# Side-chain swaps in a minibinder against a carboxymuconolactone decarboxylase family protein

The target is a carboxymuconolactone decarboxylase family protein, or possibly one domain of it: MNQNRFEIGLEQLTKIDGSAGETVIESLQDICPDLAKFTIEYPFGDIYTRQGLDLKSREIATVAALTAMGNCQPQLKVHLHAALNVGCTEEELKEVILQMSVYAGFPAALNGMFAFKDVLNESKDA

The starting design is a 73-residue minibinder: QPKLLSRRGLRYARRLARRAGSPEAREALAAVERSWARHKGRVPVSMAVTYFAYYDGLSKREMRRLRRRLRRL

Predicted complex (target, then binder):
Amino acid sequence: MNQNRFEIGLEQLTKIDGSAGETVIESLQDICPDLAKFTIEYPFGDIYTRQGLDLKSREIATVAALTAMGNCQPQLKVHLHAALNVGCTEEELKEVILQMSVYAGFPAALNGMFAFKDVLNESKDA
Amino acid sequence: QPKLLSRRGLRYARRLARRAGSPEAREALAAVERSWARHKGRVPVSMAVTYFAYYDGLSKREMRRLRRRLRRL
Repeated sequence: MNQNRFEIGLEQLTKIDGSAGETVIESLQDICPDLAKFTIEYPFGDIYTRQGLDLKSREIATVAALTAMGNCQPQLKVHLHAALNVGCTEEELKEVILQMSVYAGFPAALNGMFAFKDVLNESKDA
Repeated sequence: QPKLLSRRGLRYARRLARRAGSPEAREALAAVERSWARHKGRVPVSMAVTYFAYYDGLSKREMRRLRRRLRRL
């Protein structure tokens, strides 16, 4: 039986962050539904389902990359929520973000830490 | 913990898709049904709502009603 890439991706994304798929679709459906489709099916259907790295490790790597890149705060916050949900601790995520001061400089690390502060406040309201 | 789609919720989704009558609503329901079968009924309400939003076979009013009803059922 063939499950399409979008269904696989949405199942994986729902597992790591239960509301994120709905948000991606609803925010993009009126302007570029294909971008919403690709954002779900490729990262979460094709990549995150591979056996070579567990979800916790994948989210740590993703948080590091988005922190270092900068200008990705909405995506960084999604993945900080996801990282907590799949078992990363607050302490681990602070260490990941702090480490980006070495590779991306203090502005990136500061912005990442402020994003994480927002996520922690949002999680308390959940 | 996300709320799971109940059997009553699934029946409501079937009814709504049939009433809407569009190919898109039918595709959305089919995706929900495949997920239901694959996960032995453990389908989050958010996933079901997302399929209907993605295929875009319901009006905005119908989508709000679907979201509200599935979360309550």

The site is mostly helical. Target F6, L10 and I25 form a hydrophobic patch, bordered by the acidic residues E7, E11, E22, E26 and D30. Binder helix 3 lays M47, T50, Y51, A53 and Y54 across the patch. Binder helix 2 offers R34 and R38 to the acids at target E7 and E11, while helix 4 offers R67 and R71 to those at target E22 and E26.

All structures and effects on binding described here are computed predictions, not measurements.

## Step 1: R34M/Y54D

Swapping R34 in binder helix 2 for methionine and Y54 in helix 3 for aspartate is predicted to weaken binding. Originally, R34 forms a salt bridge with target E7, and Y54 rests against target F6, I25 and K37. The variant cannot be placed reliably, so its contacts are unknown. Losing a salt bridge and putting a charge beside hydrophobic residues could both be costly, but their effects cannot be separated. Neither swap is kept.

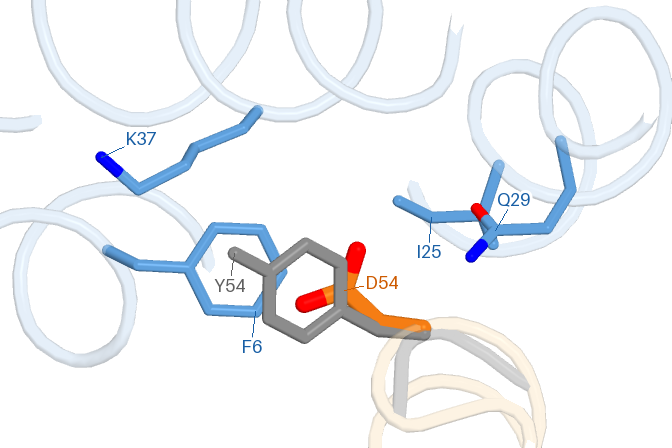
Y54D, with the variant laid onto the earlier pose, showing the old side chain in gray, the new one in orange, and target F6, I25, Q29 and K37 in blue. The close-ups each come from a single predicted structure, whose polar contacts are dashed; the text follows the consensus of the predictions, so the two can differ.

## Step 2: H39K

With lysine replacing H39 in binder helix 2, predicted binding is about the same. The histidine's hydrogen bond to target E11 becomes a salt bridge, while binder M47 loses touch with target T14. Trading one polar interaction for another may bring little net gain. The starting design stays.

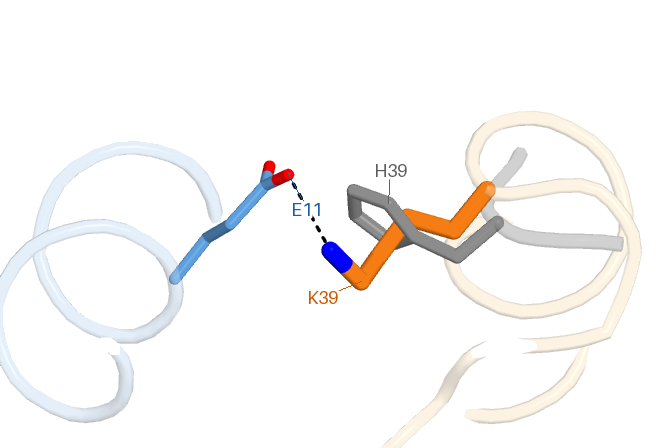
H39K beside target E11.

## Step 3: R38N/Y51M

Pairing R38N in binder helix 2 with Y51M in helix 3 leaves the ranking essentially unchanged. The shorter asparagine only grazes target Q3, giving up the arginine's hydrogen bond there and its salt bridges with target E7 and E11. Methionine covers target F6, E7 and L10 as tyrosine does. A long hydrophobic chain may therefore substitute for the ring, although the swaps could be offsetting each other. Both are set aside.

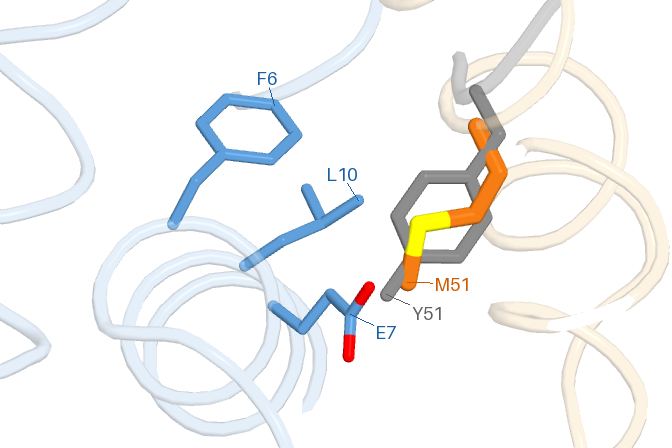
Y51M with target F6, E7 and L10.

## Step 4: Y54V

Valine in place of binder Y54 is predicted to strengthen binding greatly. It meets the same target residues, F6, I25 and K37, but contacts shift along helix 3. Binder S46 now lies against target S19 and E22. Binder T50 gains contact with target F6 and gives up its packing and backbone hydrogen bond with target E22.

A compact hydrophobic side chain plausibly lets the helix settle better onto the patch. Aspartate, tried in step 1, is also small, but its charge would be costly to bury. Y54V becomes the best design so far.

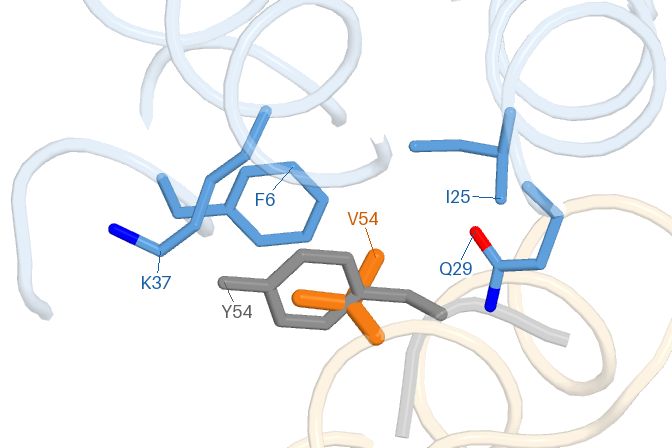
Y54V among target F6, I25, Q29 and K37.

## Step 5: Y51T

When binder Y51 becomes threonine, predicted binding is far weaker than for the Y54V design. Tyrosine spans target F6, E7 and L10, whereas the variant has no dependable placement. Threonine is probably too short and polar to cover a surface that methionine can still reach. Y51 stays.

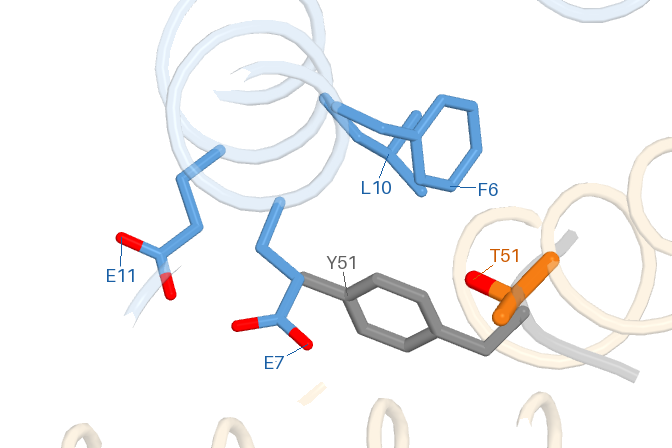
Y51T with target F6, E7, L10 and E11.

## Step 6: P44R/R67N

The variant with P44R in a binder loop and R67N in helix 4 ranks about level with the best design so far. Proline only brushes target T14, while the new arginine hydrogen-bonds to the backbone of target G18, touches S19 and pairs with E22. Meanwhile, binder position 67 loses its salt bridges to target E22 and E26. Gains at one position may cancel losses at the other, and neither swap is carried forward.

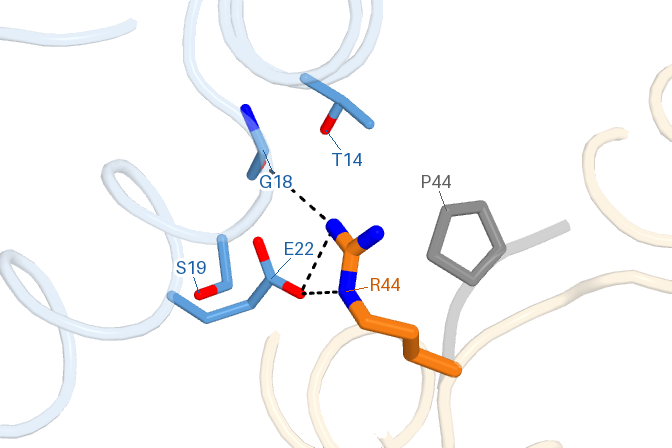
P44R near target T14, G18, S19 and E22.

## Step 7: K60R

Exchanging K60 in binder helix 4 for arginine makes no appreciable difference to predicted binding. Either residue lies against target E26 and D30 and forms a salt bridge with D30, so the two long, positive side chains appear interchangeable. K60 is retained.

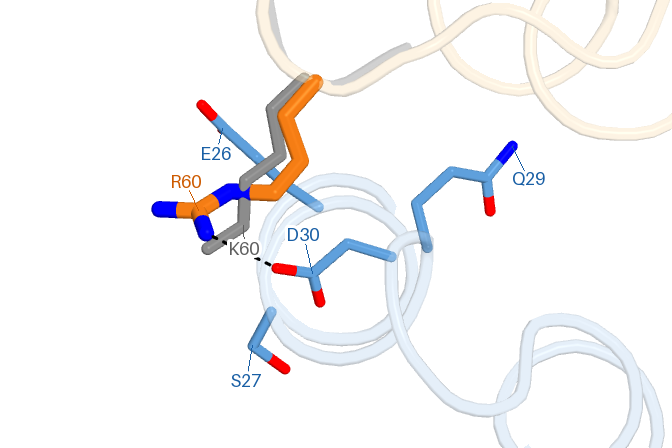
K60R beside target E26, S27, Q29 and D30.

## Step 8: M47F/G57T

Together, M47F in binder helix 3 and G57T in the following loop rank far lower. Beforehand, M47 fits against target L10, E11 and T14, and G57 just reaches target Q29. Afterward, the binder's position is uncertain. A rigid ring may crowd the space that methionine occupies, or threonine may resist a loop shape that glycine allows. Either could be responsible, and both are dropped.

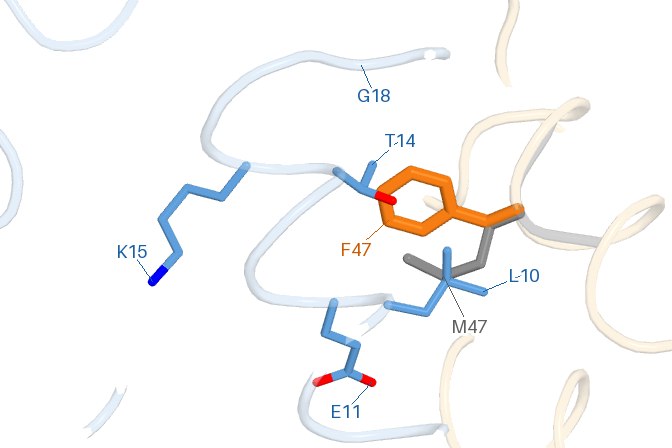
M47F, with the variant laid onto the earlier pose, near target L10, E11, T14, K15 and G18.

## Step 9: Y51F/R67K

Predicted binding is weaker with phenylalanine at binder position 51 and lysine at 67. The ring still covers target F6, E7 and L10, though it lacks tyrosine's hydroxyl. Lysine keeps the salt bridge to target E22 but not to E26, and binder S46 loses contact with target S19. Earlier paired swaps remove the hydroxyl or the E26 bridge without a net penalty, so neither loss is a clear explanation. The Y54V design stands.

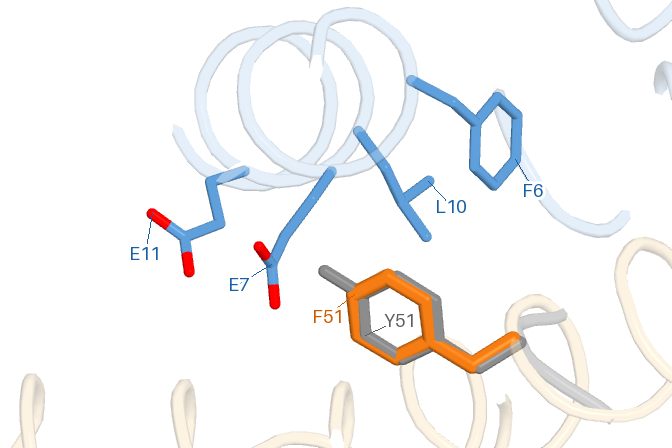
Y51F with target F6, E7, L10 and E11.

## Step 10: S6T

Changing S6 in a binder loop to threonine is predicted to weaken binding sharply. Neither residue makes a lasting contact with the target. Elsewhere, binder R64 loses a salt bridge with target E26, and binder T50 regains its hydrogen bond to the backbone of target E22. These changes do not readily explain so large an effect. S6 stays.

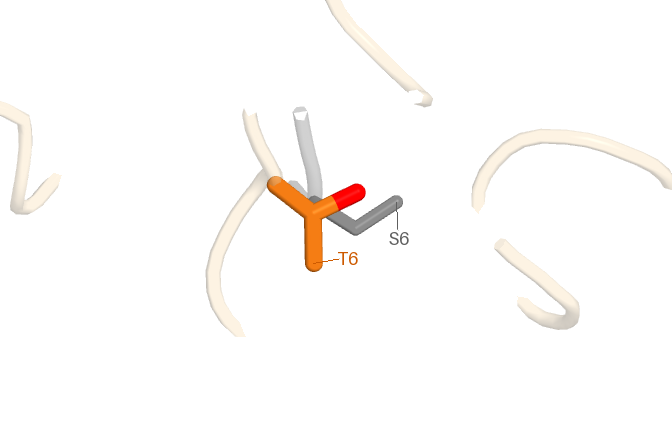
S6T, with no target residue close enough to be drawn.

## Step 11: H39M

The design ranks higher when methionine replaces binder H39. In the best design so far, histidine leans on target E11 without its original hydrogen bond. Methionine lies against the same residue, and binder T50 recovers its hydrogen bond to the backbone of target E22.

A flexible, uncharged chain may suit the carbon portion of E11 better than histidine or lysine does, although lysine was tried only before Y54V. The T50 bond also appears in step 10, so it is no sure sign of improvement. H39M is carried forward with Y54V.

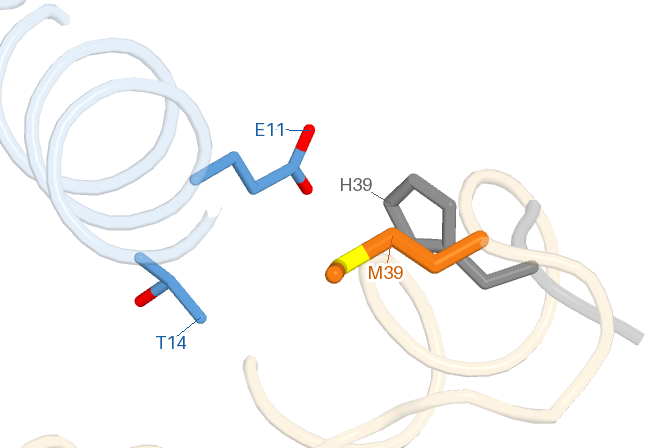
H39M beside target E11 and T14.

## Step 12: W36R/S46H

Combining W36R in binder helix 2 with S46H in helix 3 is predicted to strengthen binding. Position 36 has no persistent target contact before or after. At 46, serine hydrogen-bonds to the backbone of target G18 and touches E22, while the larger histidine gives up that bond and spreads across target T14, S19 and E22. Binder M39 and P44 lose contact with target E11 and T14, respectively, and the T50 hydrogen bond disappears again.

Broader packing by histidine is a plausible cause, but W36R removes a large hydrophobic group and adds positive charge against an acidic site, so it may contribute too. Both swaps join the best design so far.

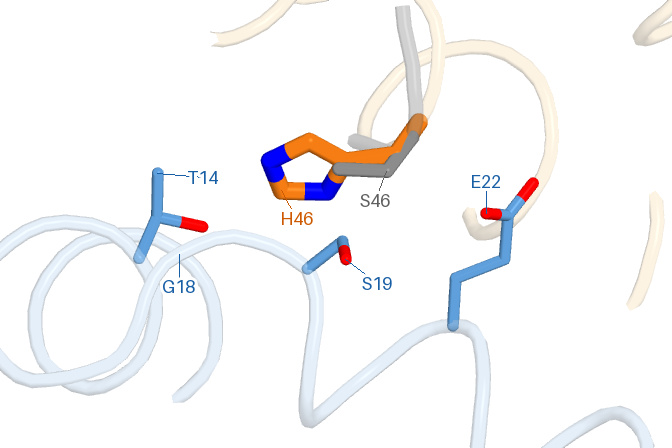
S46H among target T14, G18, S19 and E22.

## Step 13: R34P

Proline at binder position 34 makes predicted binding far weaker. Arginine touches target Q3 and forms a salt bridge with E7, and proline maintains neither contact. Because proline lacks the backbone NH needed for helical hydrogen bonding, it may also distort helix 2. R34 is retained.

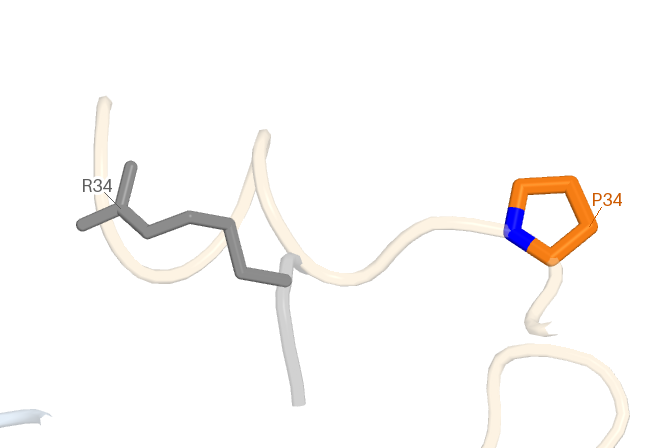
R34P, with the old binder laid onto the new pose and no target residue close enough to be drawn.

## Step 14: E27Y

Replacing E27 in binder helix 2 with tyrosine leaves predicted binding much as it is. The swap removes a negative charge near target E7 and adds a hydrogen bond to target N4. Both changes look favorable, but water may blunt their value at the edge of the interface. The swap is not kept.

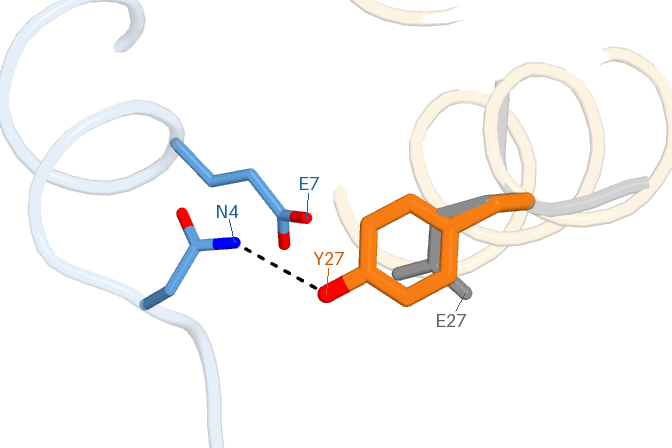
E27Y near target N4 and E7.

## Step 15: M47V

With valine at binder position 47, the design ranks about the same. Methionine reaches target L10, E11 and T14, whereas valine reaches only L10. Binder R38 also shifts its packing from target Q3 to I8. The hydrophobic contact with L10 may be all that position 47 needs to supply. M47 stays.

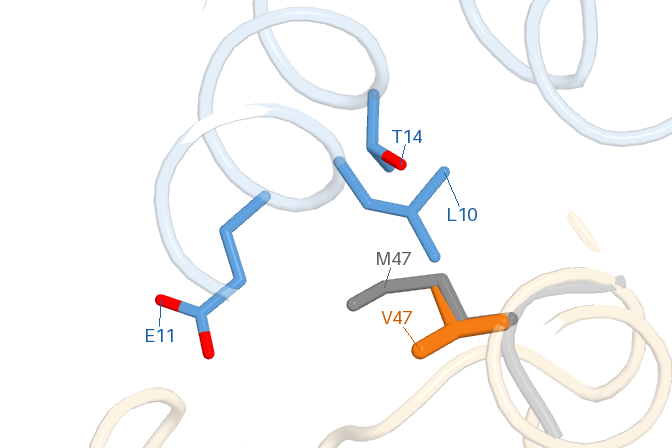
M47V with target L10, E11 and T14.

## Step 16: L58D

The ranking holds steady when L58 in a binder loop becomes aspartate. Both residues hydrogen-bond to target Q29 through their own backbone, which probably explains why such different side chains are tolerated. The swap is set aside.

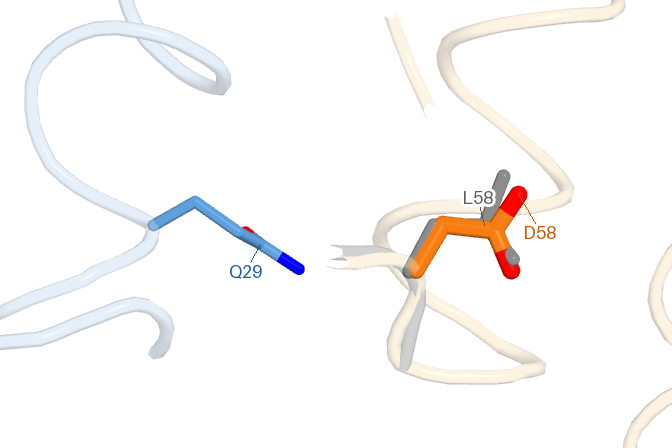
L58D beside target Q29.

## The final design: W36R/H39M/S46H/Y54V

The best design overall comes from step 12: QPKLLSRRGLRYARRLARRAGSPEAREALAAVERSRARMKGRVPVHMAVTYFAVYDGLSKREMRRLRRRLRRL

It ranks far higher than the starting design, and its interface is predicted with confidence.

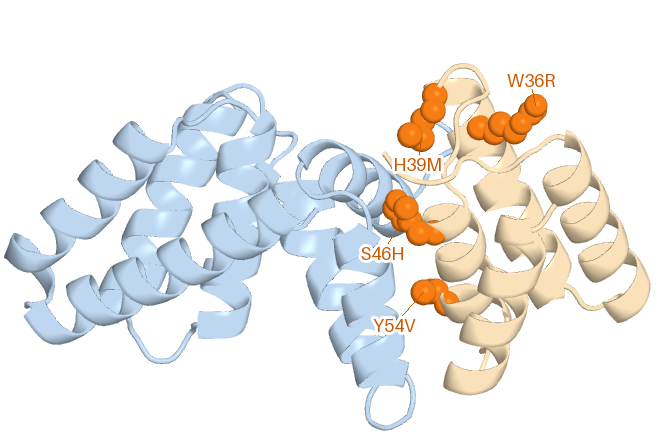
The whole final complex, with the target in pale blue, the binder in pale orange, and the side chains that differ from the start as orange spheres.

## What this target wants from a binder

The predictions favor a helix fitted closely to target F6, L10 and I25. On the binder, the clearest preference is for compact, hydrophobic valine over tyrosine at 54. Position 51 appears to need reach, supplied by tyrosine or perhaps methionine, while 47 accepts methionine or valine. Beside this core, methionine is favored at 39, as is histidine at 46 when paired with arginine at 36.

Around the patch, the favored design meets target acids with positive side chains: binder R34 and R38 face target E7 and E11, and binder K60, R64 and R67 face target D30, E26 and E22. Extra polar contacts do not reliably improve predicted binding.

The predictions argue against threonine at binder position 51, proline at 34 and, for unclear reasons, threonine at 6. They also disfavor R34M/Y54D, M47F/G57T and Y51F/R67K as pairs, without singling out either swap in each.